The target was an anti-sigma factor antagonist from Actinomycetes. Its binding site for the antibody Fv studied here spanned several helical segments and neighbouring loops, and mixed hydrophobic side chains with polar and charged ones.

Target sequence: MSELTDPVIDPPGSLSIERADRSPAAVLALNGDLDLGTAPKLTAAVAETVAGKPPVLVLDLTGVDFLASAGLTVLLAACREAPEGTQVRIVASGRATLRPIQLTGLEQSLPLYRTLDEALAAE

Starting Fv sequence: VH: EVQLVQSGAEVKKPGSSVKVSCKASGYTFNYFDISWVRQAPGQGLEWMGEIISIIGRAYYAQKFQGRVTITADESTSTAYMELSSLRSEDTAVYYCARAPYPGTWLLYWGQGTLVTVSS VL: NFMLTQPHSVSESPGKTVTISCTRSSGDIDDYLVQWYQQRPGSAPTTVIYRDSYRMSGVPDRFSGSIDSSSNSASLTISGLKTEDEADYYCQSFDDSLREAVFGGGTKLTVL

In silico complex, binder last:
Amino acid sequence: MSELTDPVIDPPGSLSIERADRSPAAVLALNGDLDLGTAPKLTAAVAETVAGKPPVLVLDLTGVDFLASAGLTVLLAACREAPEGTQVRIVASGRATLRPIQLTGLEQSLPLYRTLDEALAAE
Amino acid sequence: EVQLVQSGAEVKKPGSSVKVSCKASGYTFNYFDISWVRQAPGQGLEWMGEIISIIGRAYYAQKFQGRVTITADESTSTAYMELSSLRSEDTAVYYCARAPYPGTWLLYWGQGTLVTVSS
Amino acid sequence: NFMLTQPHSVSESPGKTVTISCTRSSGDIDDYLVQWYQQRPGSAPTTVIYRDSYRMSGVPDRFSGSIDSSSNSASLTISGLKTEDEADYYCQSFDDSLREAVFGGGTKLTVL
């Protein structure tokens, strides 16, 4: 066995999440990689944010450079598990995010917007 | 730790179907997708299709469209590949493989299942 | 709807370096990630390189992957060849128009 005990396929990516309040929306702006190693950070941030029951939660993926299947699982869970009264919106416009969403067939299942401004302006 | 364990070898007659299982362990099933790849004796690798575990949606290579069905059962962490209307040229080893990214990333492979189609 | 062309075979002596090419016939090699698989006789394939140049855990650093945009190709380079490296090697990429993975034809590496 090599000195690595977990057969994780990638070098650990990093993810930063910045919260901004854009009433009535809470915005989580993601930067970096959303993969197996970083997905728990997003899960925790979503859980903390929805505890405040914002009318809208925006997950802004504009700064995401890599989106793996584990990240897609967390995005889908955020949409499906949002508390009553919280609408989730997802900003994805670049190849790094739209491509894996399209390849999984989730494009019609996720509430996608091309820009943060469009996500904030939606009803 | 991560393991993909496939069902045993099968001998089939032309015109019948085969269903190969792939039991996954050591990870959260819905975080990864499962591809199926086959290899005829003395030949190269051929991608057959994949299943997107979180939604149970399958995609197939054009060559196999209409004859292959790929499914998954999250409760048992098992993927299945069924190939129908078998012909002698379907004699091959069938592999499942785990991918962390939709489309192609085959990082962990099952041991393979030999399917022999003979009259 | 493209091909990945690999040499049928390559050979080299222990301790030397070999490079196995993988040329994409249409579409830009840079637009799609390339994987490399090793298959020893009688065994399942194992992944050695993914995302063009990342080594799978446990793969020695004498294996490296690279992309050459000008020739529209990927390469697997194995330095310090060992007899245990004798195997078939497959590259793999993606066909966006058909939404399917595509393997190269494979290269038999012989270590003499």

All structures and effects on binding were predicted computationally, and none was measured. Residues were numbered sequentially along each chain, and each variant was compared with the parent sequence, meaning the best design at that point.

## Light-chain Y32N

Light-chain Tyr32, in CDR-L1, only grazed target Arg95. Adding Y32N was predicted to tighten binding. Asn32 hydrogen-bonded to target Arg95 and Arg99, probably because its compact amide presented an acceptor where the bulky ring could not. Light-chain Asp96 also gained a salt bridge with target Arg95, and heavy-chain Arg57 a hydrogen bond to the backbone of target Gly105. The substitution was carried forward.

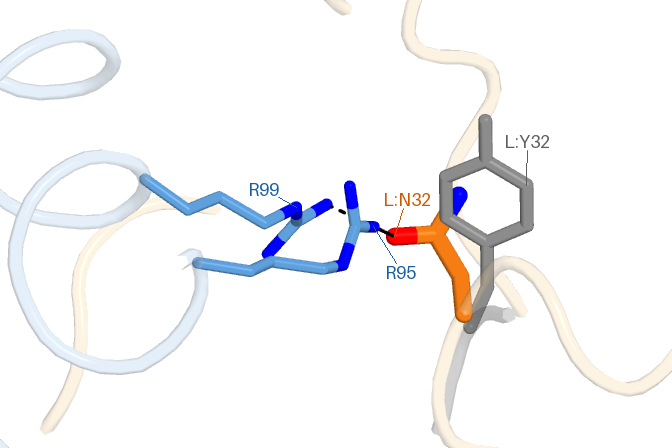
Light-chain Y32N, with the old side chain in gray, the new one in orange, and target Arg95 and Arg99 in blue. In every panel, a dashed line is a polar contact in that particular model; only those that persist from model to model count as bonds in the text.

## Light-chain R51Y

Light-chain Arg51, in CDR-L2, lay against target Phe66. Introduced into the binder, R51Y lowered the predicted affinity. Tyr51 still met Phe66, so the contacts did not explain the loss.

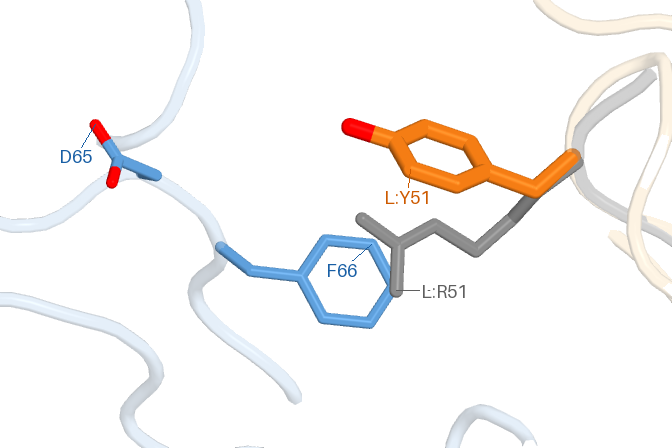
Light-chain R51Y beside target Asp65 and Phe66.

## Heavy-chain Y31D

Heavy-chain Tyr31, in CDR-H1, rested on target Leu36, Ala70 and Thr73 and shared a backbone hydrogen bond with Ala70. When Y31D was introduced, the prediction was a severe impairment of binding. No bound arrangement could be modelled reliably. A short, charged aspartate was presumably unable to cover this largely nonpolar patch and costly to strip of water.

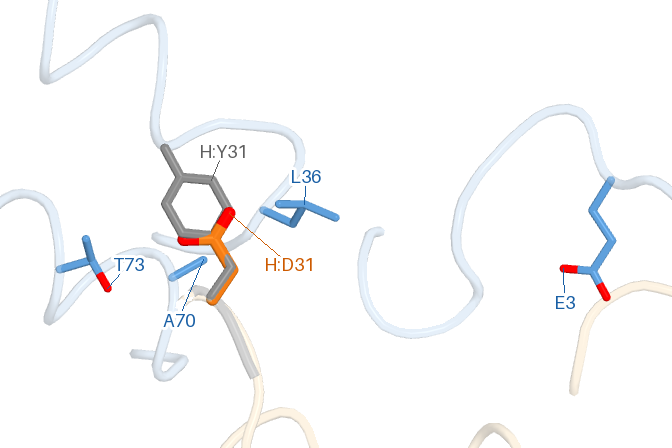
Heavy-chain Y31D with target Leu36, Ala70 and Thr73.

## Heavy-chain I54L

Heavy-chain Ile54, in CDR-H2, contacted Leu72, Thr73 and Leu76 on a target helix. For the binder carrying I54L, the modelled association was disfavored relative to the parent sequence. Leucine retained the contacts with Thr73 and Leu76 but lost that with Leu72. Because the two isomers are similarly hydrophobic, the position of the branch probably determined the fit.

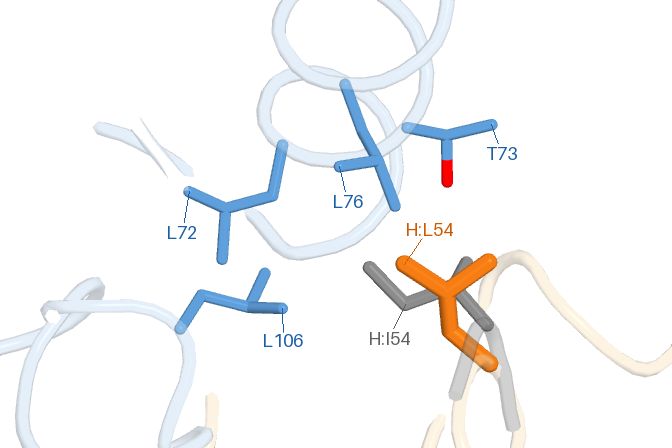
Heavy-chain I54L among target Leu72, Thr73, Leu76 and Leu106.

## Light-chain Y50K

Light-chain Tyr50, a framework residue, sat against target Asp10. Y50K greatly weakened predicted binding. The lysine formed a salt bridge with Asp10, and heavy-chain Pro100 and Trp105 gained contacts, but the Fv shifted. Light-chain Tyr54 left target Pro11, and heavy-chain Arg57 lost its bond to target Gly105. An ion pair apparently could not replace the ring's role in seating the Fv.

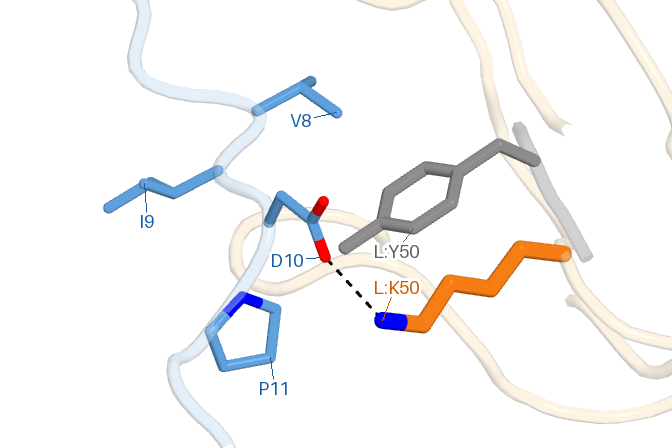
Light-chain Y50K alongside target Val8, Ile9, Asp10 and Pro11.

## Heavy-chain P102W

Heavy-chain Pro102, in CDR-H3, nestled against target Leu103 and Thr104. Adding P102W was expected to make binding far weaker. The variant yielded no trustworthy model of the complex. The indole may have been too large for the space, or the loop may have needed the rigidity of proline.

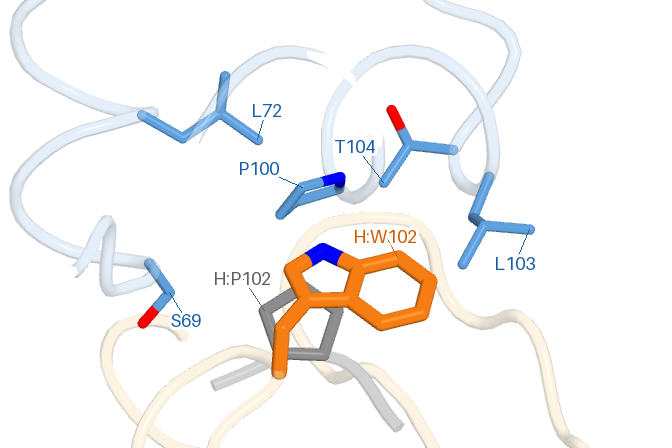
Heavy-chain P102W with target Leu72, Pro100, Leu103 and Thr104.

## Heavy-chain Y27F

Heavy-chain Tyr27, in CDR-H1, had no persistent contact with the target. Once introduced, Y27F left the computed affinity roughly conserved. Phenylalanine likewise made no lasting contact, suggesting that the hydroxyl mattered little. The substitution was not retained.

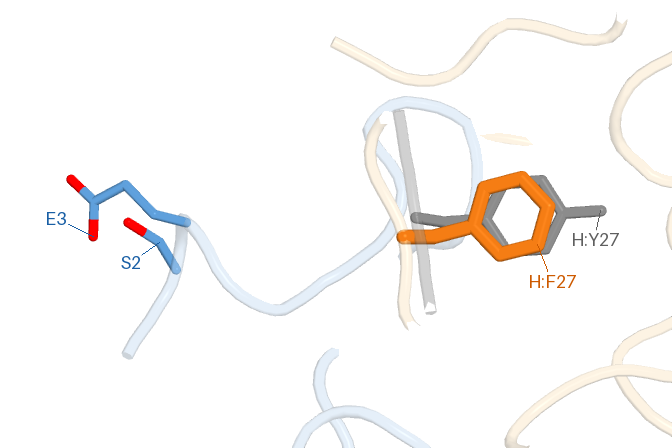
Heavy-chain Y27F with target Ser2 and Glu3.

## Heavy-chain L107D

Heavy-chain Leu107, in CDR-H3, had touched target Ile9 in the starting design but had no consistent partner in the parent sequence. With L107D introduced, the prediction for binding was improvement. Asp107 had no consistent partner either, but the adjacent Tyr108 now met target Pro7 and hydrogen-bonded to the backbone of target Val8, while heavy-chain Arg57 lost its bond to target Gly105. The benefit may therefore have come indirectly, through an adjustment of the loop. L107D joined Y32N in the parent sequence.

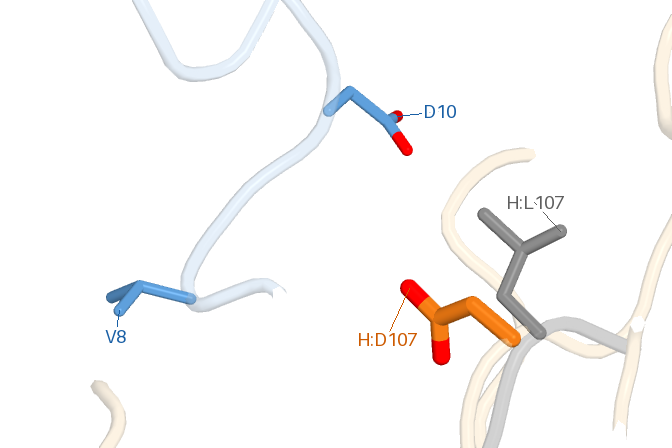
Heavy-chain L107D with target Val8 and Asp10.

## Heavy-chain Y31L

Heavy-chain Tyr31 still covered target Leu36, Ala70 and Thr73. For the Y31L variant, association was predicted to be less favorable than for the parent sequence. Leucine preserved the backbone bond and the packing on Ala70 and Thr73 but no longer reached Leu36, and heavy-chain Tyr108 lost its bond to target Val8. Alongside the larger penalty for aspartate, this suggested that the patch required both nonpolar surface and the reach of a ring.

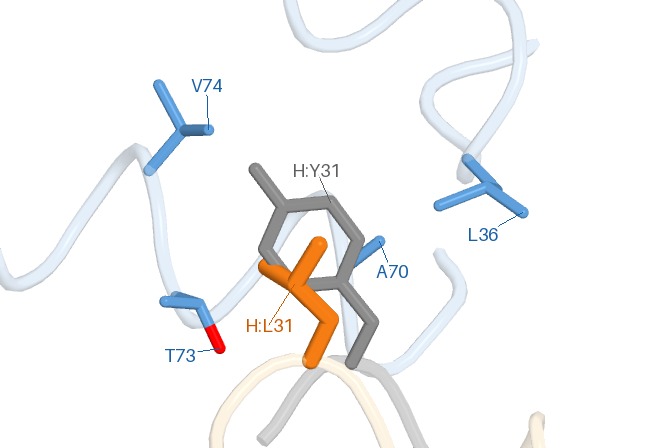
Heavy-chain Y31L beside target Leu36, Ala70, Thr73 and Val74.

## Heavy-chain R57E

Heavy-chain Arg57, in CDR-H2, made only glancing contact with target Thr104 and Gly105. R57E weakened modelled binding. Glutamate did not engage the target, heavy-chain Tyr59 lost its hydrogen bond to target Thr104, and heavy-chain Tyr108 parted from target Pro7 and Val8. A negative charge was plausibly ill suited to the backbone carbonyls near the end of this helix.

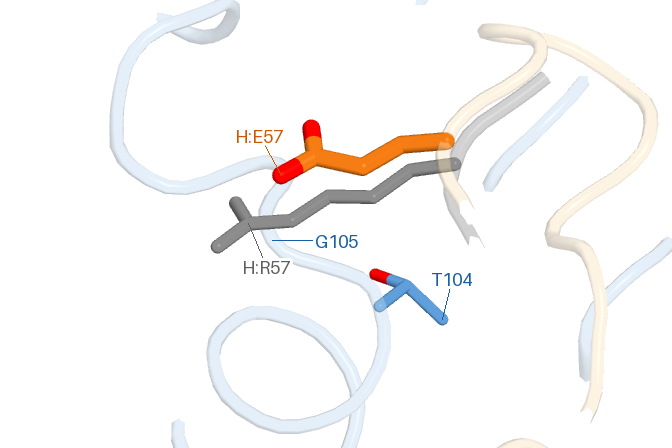
Heavy-chain R57E with target Thr104 and Gly105.

## Light-chain N32Q

In the parent sequence, light-chain Asn32 hydrogen-bonded to target Arg99. Adding N32Q made little difference to predicted binding. Glutamine formed the same bond, implying that either length of amide could serve. Asparagine was kept.

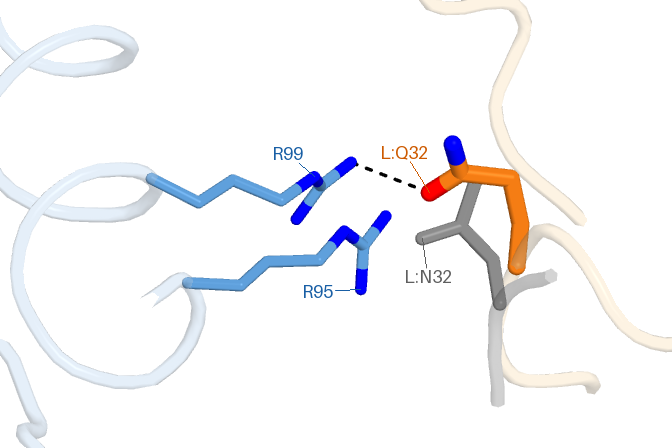
Light-chain N32Q beside target Arg95 and Arg99.

## Heavy-chain Y59R

Heavy-chain Tyr59, in CDR-H2, leaned on target Thr104 and hydrogen-bonded to the target backbone at Thr104 and Gly105. Introduced into the binder, Y59R severely compromised the computed affinity. Arginine merely brushed target Leu103, the Fv moved, and light-chain Arg99 lost its bond to the backbone of that leucine. A flexible, charged side chain probably could not reproduce the rigid placement of the tyrosine hydroxyl.

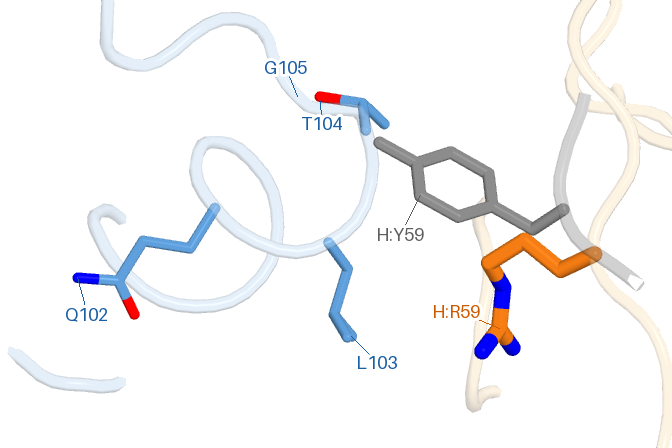
Heavy-chain Y59R with target Gln102, Leu103, Thr104 and Gly105.

## Light-chain R51W

Light-chain Arg51 remained against target Phe66. When R51W was introduced, the predicted result was a large impairment of binding. Tryptophan also contacted Phe66, but the Fv was displaced and light-chain Tyr50 lost contact with target Pro11. Taken with R51Y, this suggested that broad aromatic rings fitted here less well than the slender, charged arginine.

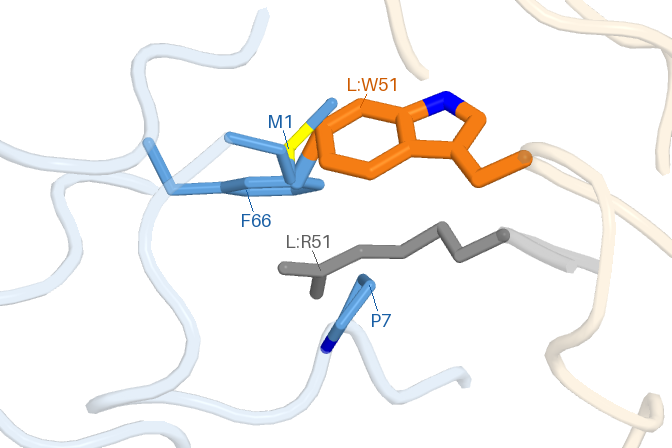
Light-chain R51W with target Met1, Pro7 and Phe66.

## Heavy-chain S53T and W105N, light-chain D31L and S57I

This variant combined heavy-chain S53T (CDR-H2) and W105N (CDR-H3) with light-chain D31L (CDR-L1) and S57I (CDR-L2). Beforehand, Ser53 had no stable target contact, Trp105 lay on target Phe66, Asp31 hydrogen-bonded through its backbone to target Arg95, and Ser57 touched target Pro7. For the binder carrying all four, predicted association was favored over that of the parent sequence.

Neither Thr53 nor Asn105 held a target contact, while Leu31 kept the backbone bond and Ile57 stayed on Pro7. Heavy-chain Tyr101 lost contact with target Leu67 and Pro100, and heavy-chain Tyr108 lost its bond to target Val8. Isoleucine may have offered Pro7 more nonpolar surface, but the contacts did not explain the gain, and no substitution could be credited alone. All four were retained.

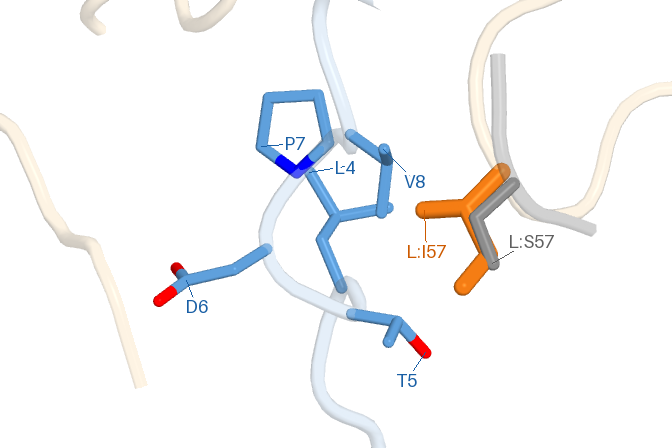
Light-chain S57I with target Leu4, Thr5, Asp6, Pro7 and Val8.

## The resulting design

The best design overall carried heavy-chain S53T, W105N and L107D and light-chain D31L, Y32N and S57I. It was predicted to bind far better than the starting Fv, and its interface was modelled with confidence.

Final Fv sequence: VH: EVQLVQSGAEVKKPGSSVKVSCKASGYTFNYFDISWVRQAPGQGLEWMGEIITIIGRAYYAQKFQGRVTITADESTSTAYMELSSLRSEDTAVYYCARAPYPGTNLDYWGQGTLVTVSS VL: NFMLTQPHSVSESPGKTVTISCTRSSGDIDLNLVQWYQQRPGSAPTTVIYRDSYRMIGVPDRFSGSIDSSSNSASLTISGLKTEDEADYYCQSFDDSLREAVFGGGTKLTVL

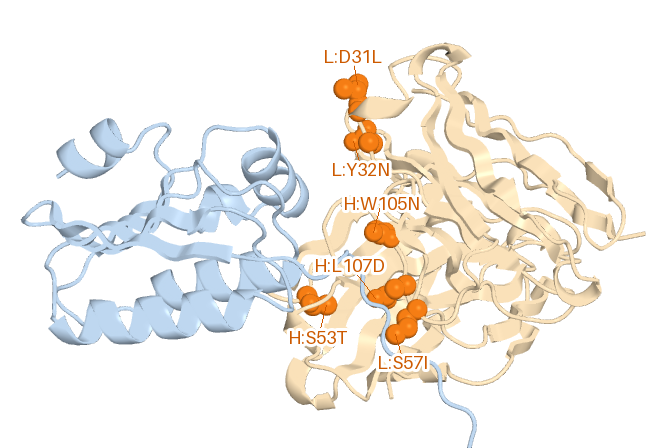
The final complex, with the target in pale blue, the binder in pale orange, and side chains that differ from the start as orange spheres.

On the heavy chain, the predictions favored tyrosine at position 31 over the patch around target Leu36, isoleucine at 54 against the helix bearing target Leu76, tyrosine at 59 to bond with the target backbone, and compact proline at 102. Arginine was preferred to glutamate at 57, and aspartate to leucine at 107.

On the light chain, they favored an amide at position 32 facing the target's arginines, tyrosine at 50 on its N-terminal loop, and arginine at 51 against target Phe66. They argued against placing charged residues at heavy-chain 31 and 59 or light-chain 50, even where a salt bridge formed, and against bulky aromatics at heavy-chain 102 or light-chain 51.